Designing a nanobody against a HotDog domain protein

The target is an acyl-CoA thioesterase-like N-terminal HotDog domain-containing protein from an Actinomycetes bacterium.

Target sequence: MTQPEALLLERLAVVLATSPAVPYLGLRGEIVDARVVVTLPGLEQHVGDVSQRSVHGGVLAAFLETAALAMLQAHGSGDPVKALSFTSAFVRPAQVVDTYAAVDVVRIGRRIAHVRVGAWQGDVDNFVATGQGTFSLR

Starting nanobody, numbered sequentially along the chain: EVQLVESGGGLVQPGGSLRLSCVGSGRTSDIGSMGWYRQAPGQEPEFLARIFRDGSTWYADSVKGRFTISRDLAKSTVYLQMDYLKPEDTAVYYCNAFLRRRFEFAWGQGTQVTVSS

Co-folded model of the target and the binder:
């Protein structure tokens, strides 16, 4: 782990500890394949389809958006970030296991950031869900 | 194991100042960032300030310009200088530290700050 990743992870942990959405979602920061990601743990409270035991789509959407907000806040001055728009797409059913989200800052201006999020459970090249949006950096 | 002990709380008049200290002991090489939170009775805990090992700082809007966080890395100590205190600053003030190897937080026992005339 390099010093920049270690600092970002620590900042992310601080942000997640104070996020209102995190108690239900159970989010944590961690290093996966040398990058800082946000992790949604596989918890029974996240089940949406009891017969297939898949994660509820609303949980995945909240996870993706919360991951984007938290990562932008961690990169900045620690001030809260607001979503202006966010769109998620569910690529395939997510099993009730750990889900990892990488946040990619596509463009960042003085007041607005454009972000993409990809989430996976096993193979980083095979997303279970994706999201994108714009955020106010005030 | 890391233990954190706050000190410096007490009774102060509105407009006054206090300096809180928090000393870490035990496996202090595991300590990353250190920060301050407060909680008034019946209220949710409130983040105040945090200082990271690179010296960067984060502040809550409610205390920007009045509170200053600093640290002494050699002594594993963090300080909170609180100026222009108001009655609404009355609370128990807690120190915490991020433990890098365990990826969790250690908390102190808290120190009472009371601002009243």
């Amino acid at each position: 782990m390099t010093q920049p990743e270690a600092l970002l992870l620590e900042r992310l942990a601080v942000v997640l500890a104070t996020s209102p959405a995190v108690p239900y979602l159970g989010l944590r920061g961690e290093i996966v394949d040398a990058r800082v990601v946000v992790t949604l743990p596989g918890l029974e409270q996240h089940v949406g389809d009891v017969s297939q035991r898949s994660v509820h789509g609303g949980v995945l959407a909240a996870f993706l958006e919360t991951a984007a907000l938290a990562m932008l806040q961690a990169h900045g001055s620690g001030d809260p970030v607001k979503a202006l728009s966010f769109t998620s797409a569910f690529v395939r059913p997510a099993q009730v296991v750990d889900t990892y989200a990488a946040v990619d800052v596509v463009r960042i201006g003085r007041r607005i950031a454009h972000v993409r999020v990809g989430a996976w459970q096993g193979d980083v090249d095979n997303f279970v869900a994706t999201g994108q949006g714009t955020f106010s950096l005030r | 194991e890391v233990q954190l002990v706050e000190s410096g709380g007490g009774l102060v008049q509105p407009g006054g100042s206090l300096r809180l200290s928090c000393v870490g002991s035990g496996r202090t090489s595991d300590i990353g960032s250190m920060g301050w939170y407060r909680q008034a009775p019946g209220q949710e805990p409130e983040f105040l300030a945090r200082i990271f090992r690179d010296g960067s700082t984060w502040y809550a809007d409610s205390v920007k310009g009045r509170f200053t966080i600093s640290r002494d890395l050699a002594k594993s100590t963090v300080y909170l200088q609180m100026d222009y205190l108001k009655p609404e600053d009355t609370a128990v003030y807690y120190c915490n530290a991020f433990l890098r190897r365990r990826f969790e937080f250690a908390w102190g026992q808290g120190t009472q700050v009371t601002v009243s005339s």

All structures and binding effects described here come from computation rather than measurement.

Round 1. F103→M and F105→R, both in CDR3, make predicted binding much weaker than that of the starting design, which remains the incumbent. The two phenylalanines lie against a target helix, F103 at L9 and F105 at V14 and A17. The variant cannot be placed reliably on the target. A charged arginine may suit this nonpolar surface poorly, but the two effects cannot be separated.

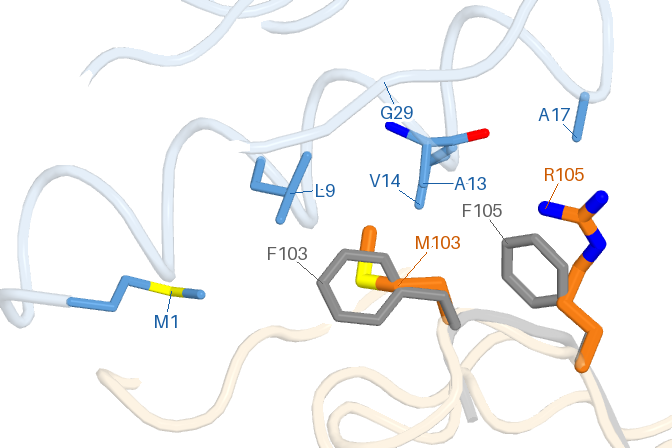
F103→M and F105→R laid onto the earlier pose near target L9, V14 and A17, with old side chains gray, new ones orange and target residues blue. Here and below, any dashes link polar atoms that lie close in one sampled model; the text follows the consensus of the predictions, so the two can differ.

Round 2. E104→R in CDR3 leaves predicted binding essentially unchanged, and the incumbent stays. Neither side chain makes lasting contact with the target, which probably explains why even a charge reversal matters so little.

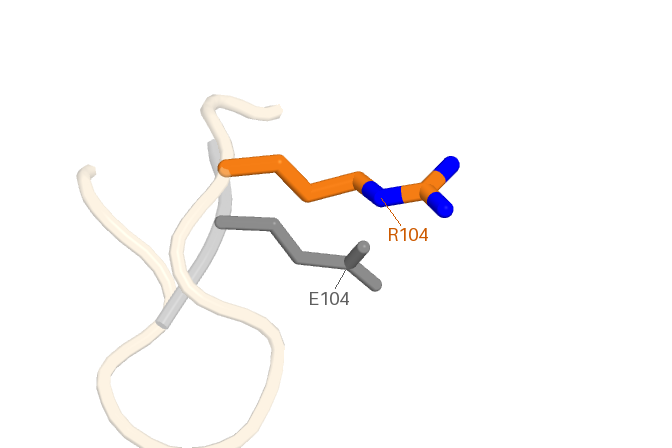
E104→R, with no target residue near enough to be drawn.

Round 3. With F98→Y in CDR3, predicted binding is stronger, and the variant becomes the incumbent. Tyrosine rests against target E10 and A13 just as phenylalanine does, while the binder's F105 now also reaches A13. The added hydroxyl has no evident hydrogen-bond partner on the target, so the contacts explain little of the gain.

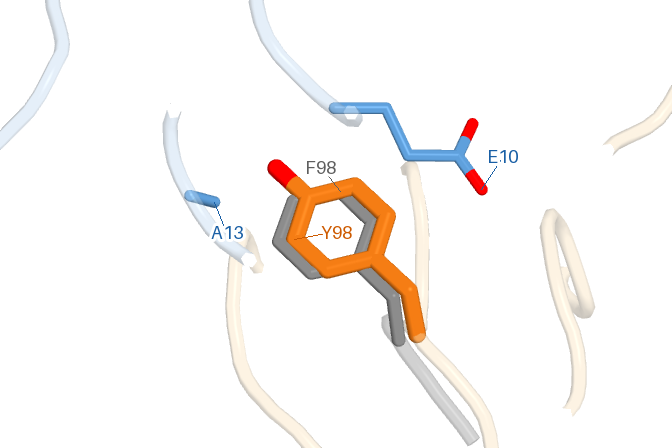
F98→Y beside target E10 and A13.

Round 4. F103→N in CDR3 strengthens predicted binding and is carried forward. The ring's contact with target L9 gives way to a hydrogen bond with the backbone of target G29, in a strand. A short amide is well suited to pairing with backbone, and this directional bond appears to be worth more here than the nonpolar contact it replaces.

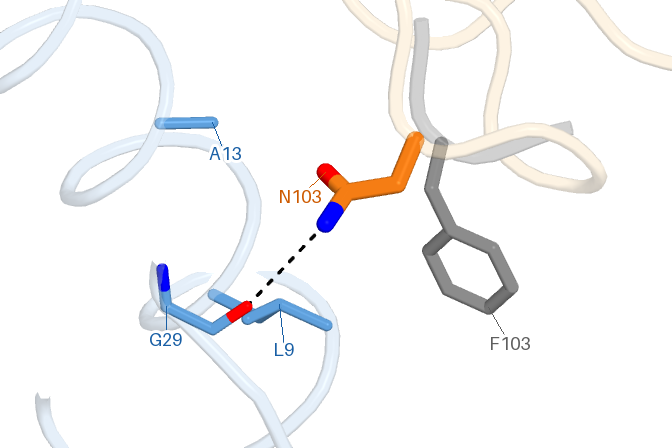
F103→N with target L9, A13 and G29.

Round 5. Predicted binding is much weaker with W58→F in CDR2 and F105→Y in CDR3, and neither is kept. In the incumbent, W58 spans target R11, V14, V15, A74, S77 and G78 and hydrogen-bonds to the S77 backbone, while F105 covers target A13, V14 and A17. No dependable complex emerges for the variant. Phenylalanine lacks tryptophan's breadth and ring NH, and tyrosine brings a hydroxyl to a nonpolar patch, so either could be responsible.

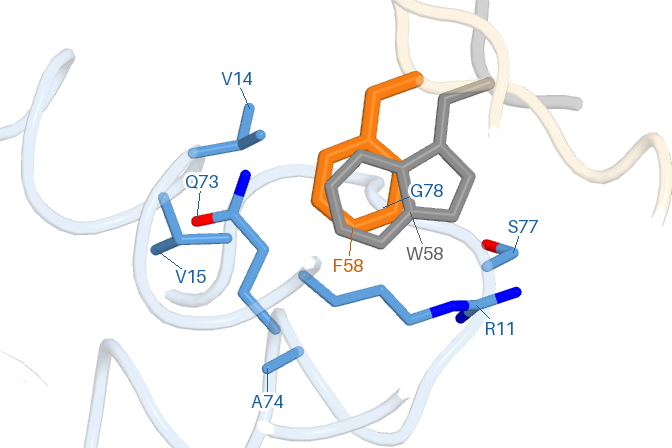
W58→F among target R11, V14, V15, A74, S77 and G78.

Round 6. S56→W in CDR2 gives much weaker predicted binding, so the incumbent stands. The serine hydrogen-bonds to target R11, whereas the tryptophan variant has no well-defined position on the target. Losing the hydroxyl and fitting a large ring into its place are both plausible costs.

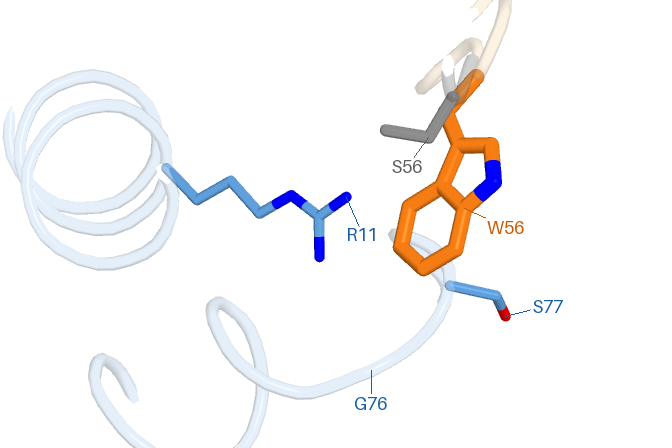
S56→W near target R11, G76 and S77.

Round 7. Together, R50→G in CDR2 and R100→F in CDR3 yield stronger predicted binding and a new incumbent. R100 only grazes target E10, but F100 settles against target A6 and L9, a natural match for a hydrophobic ring. Glycine gives up R50's contact with target V14, which the framework residue F47 now meets, perhaps using the vacated space. The binder's R53 also gains contact with target A6 and L7, although its S33 loses a backbone hydrogen bond to target E10. The benefit cannot be assigned to either substitution alone.

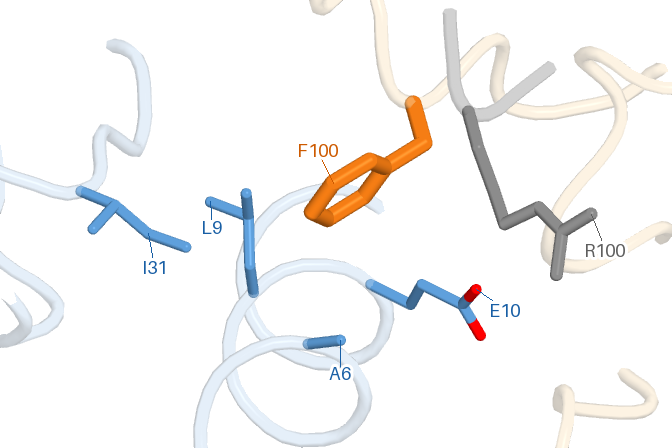
R100→F beside target A6, L9 and E10.

Round 8. S33→I in CDR1, combined with S56→N in CDR2, greatly weakens predicted binding, and both are discarded. The incumbent's S33 sits against target E10, and its S56 hydrogen-bonds to target R11. The variant's placement is too uncertain for its contacts to be read. Both replacements are larger than serine and may crowd these charged residues, though either alone might account for the loss.

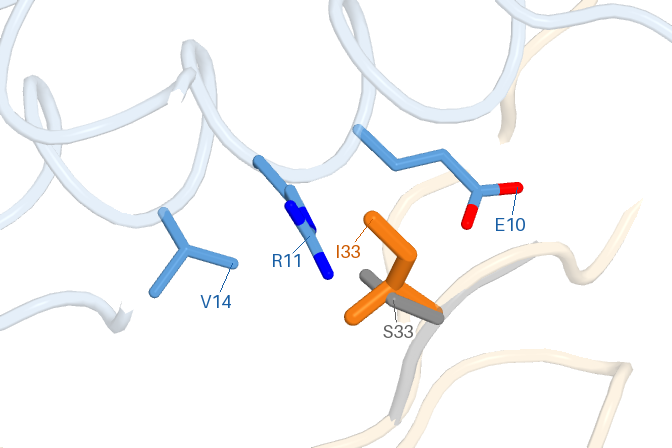
S33→I laid onto the earlier pose near target E10, R11 and V14.

Round 9. After G32→H in CDR1, predicted binding is much weaker, and the incumbent is retained. The glycine makes only glancing contact with target E10, yet the histidine variant yields no trustworthy complex. There may be no room for a side chain, or the loop may need a backbone shape that glycine adopts more easily. A residue can matter without making much contact itself.

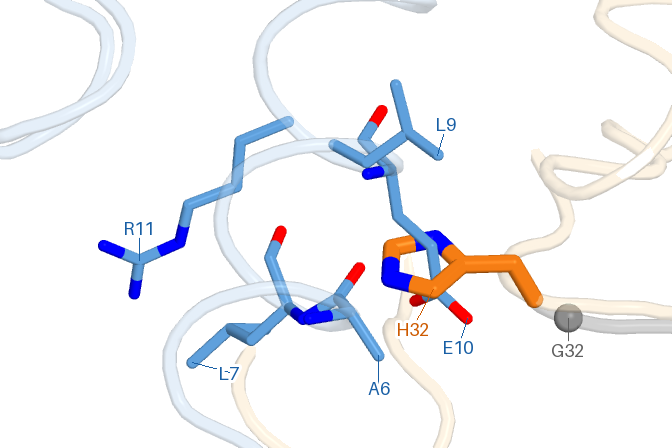
G32→H laid onto the earlier pose near target A6, L7 and E10.

Round 10. The CDR2 pair F52→N and R53→I is predicted to bind much more weakly and is set aside. In the incumbent, F52 lies across target L7, E10, R11 and V14. R53 touches target A6, L7 and E10, hydrogen-bonds to Q3, and holds E10 through a salt bridge and a backbone hydrogen bond. The substitutions remove both an aromatic face and a positive charge, and no binding arrangement can be assigned with confidence. This round cannot say which loss matters more.

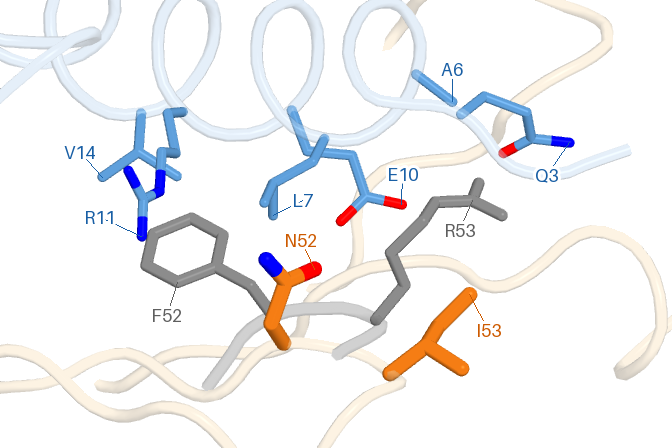
F52→N and R53→I laid onto the earlier pose near target Q3, L7, E10, R11 and V14.

Round 11. Predicted binding becomes stronger with R53→S in CDR2 and Y98→F in CDR3, and this variant takes over as incumbent. Serine gives up the salt bridge and the contacts with target Q3, A6 and L7, but hydrogen-bonds to target E10 through both side chain and backbone. The binder's S33 recovers its own backbone bond to E10, and F98 touches target L9 as well as E10 and A13. A smaller residue at binder position 53 may let the loops settle around the glutamate, although neither substitution is tested alone. Evidently the tyrosine from round 3 is dispensable in this setting.

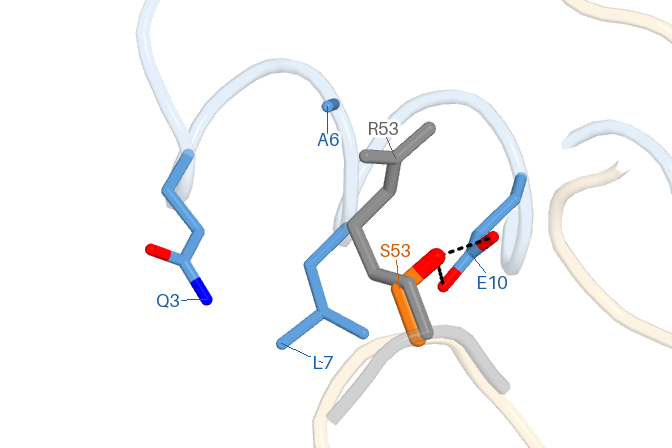
R53→S with target Q3, A6, L7 and E10.

Round 12. F52→L and S56→R, both in CDR2, produce much weaker predicted binding, leaving the incumbent in place. Leucine still touches target E10 and R11 but falls short of L7 and V14. Arginine replaces the hydrogen bond to target R11 with a nearby positive charge, which should repel it. Elsewhere, binder D54 loses target L7, binder W58 loses target A74, and binder F47 shifts from target V14 to T18. Reduced coverage and repulsion may both contribute.

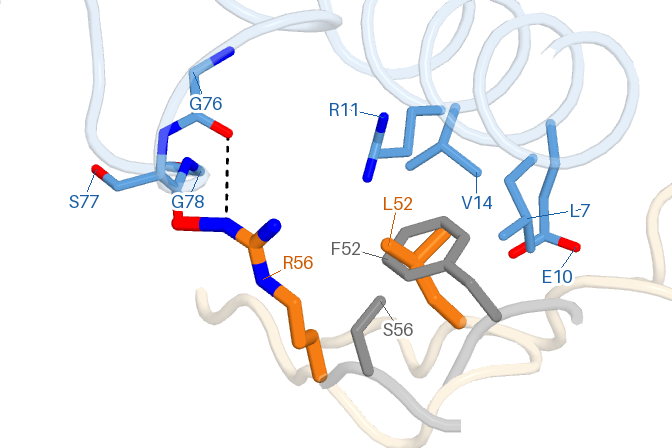
F52→L and S56→R near target L7, E10, R11 and V14.

Round 13. W58→L in CDR2 weakens predicted binding and is not adopted. Of the tryptophan's broad footprint, leucine retains only target G78, and the hydrogen bond to the target S77 backbone disappears. Binder F47 gains target T18, but binder Y37 loses it, and binder F52 loses target L7. Hydrophobicity alone seems insufficient here, since leucine can neither bridge the target's helix and loop nor donate a side-chain hydrogen bond.

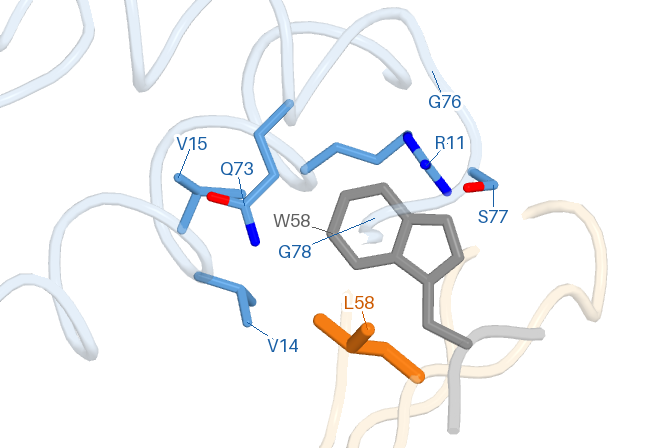
W58→L near target R11, V14, V15, S77 and G78.

Round 14. With S53→V in CDR2, predicted binding is about the same, and serine is kept. Valine preserves the backbone hydrogen bond to target E10 and trades the side-chain bond for contact with target L7 and E10. The exchange appears roughly even. Tolerance of a branched, nonpolar residue here also hints that F52→N is the costlier change in round 10.

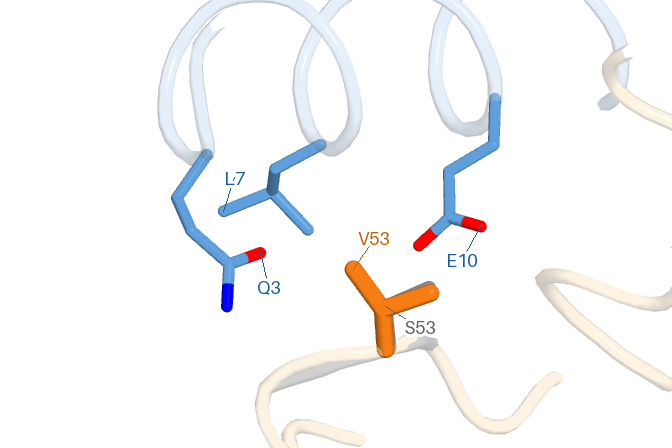
S53→V beside target Q3, L7 and E10.

Round 15. F52→W in CDR2 leaves predicted binding much weaker, and the incumbent is unchanged. Phenylalanine fits against target L7, E10, R11 and V14, whereas the tryptophan variant finds no reliable placement. Both are aromatic, so the larger ring is probably the wrong size or shape for this site.

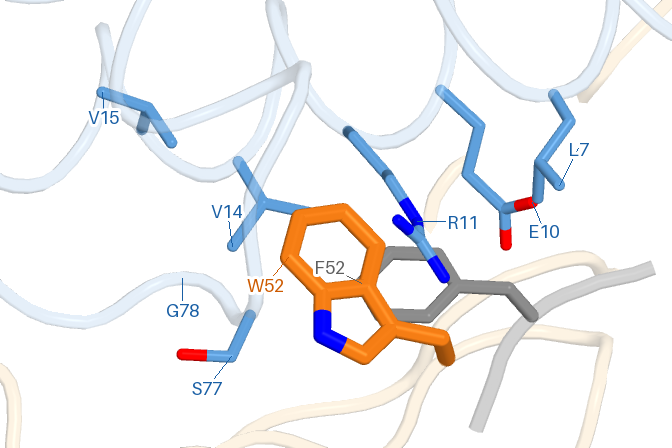
F52→W among target L7, E10, R11 and V14.

The best design overall is that of round 11, which carries R50→G, R53→S, R100→F and F103→N. Its predicted binding is much stronger than that of the starting nanobody, and its interface is modelled with confidence.

Final sequence: EVQLVESGGGLVQPGGSLRLSCVGSGRTSDIGSMGWYRQAPGQEPEFLAGIFSDGSTWYADSVKGRFTISRDLAKSTVYLQMDYLKPEDTAVYYCNAFLFRRNEFAWGQGTQVTVSS

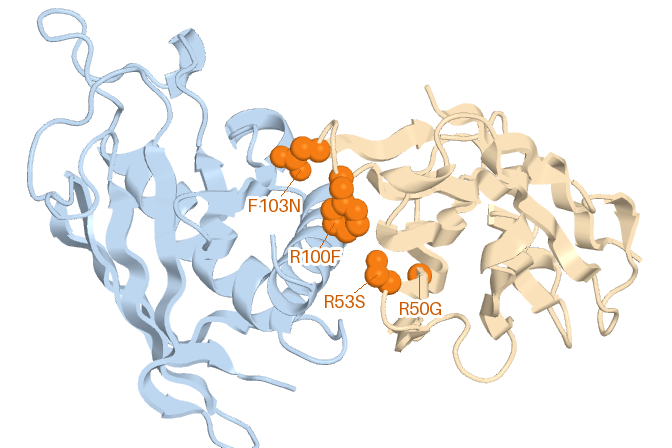
The whole final complex, with the target pale blue, the binder pale orange and side chains that differ from the start as orange spheres.

Against this target, the predictions favor aromatic coverage of the helix from A6 to T18. Binder F52 lies across target L7, E10, R11 and V14, and binder W58 bridges that helix to the loop at target S77 and G78. In CDR3, F100 meets target M1, A6 and E10, F98 meets L9, E10 and A13, and F105 meets A13, V14 and A17. Framework F47 and Y37 cover target V14 and T18, with glycine at binder position 50 possibly making room.

The favored polar contacts are short. Binder S33 and S53 hold target E10 through backbone hydrogen bonds, with valine also tolerated at 53. Binder S56 bonds to target R11, and binder N103 to the backbone of target G29. At the edge, binder K64 forms a salt bridge with target D79, though neither it nor the potentially repulsive binder D61 is varied.

The predictions argue against enlarging binder G32 or S56, replacing F52 with a larger ring, and shrinking W58. Less certainly, because the evidence comes from paired substitutions, they also disfavor a smaller residue at binder position 52, bulk at 33, added polarity at 105 and a positive charge beside target R11.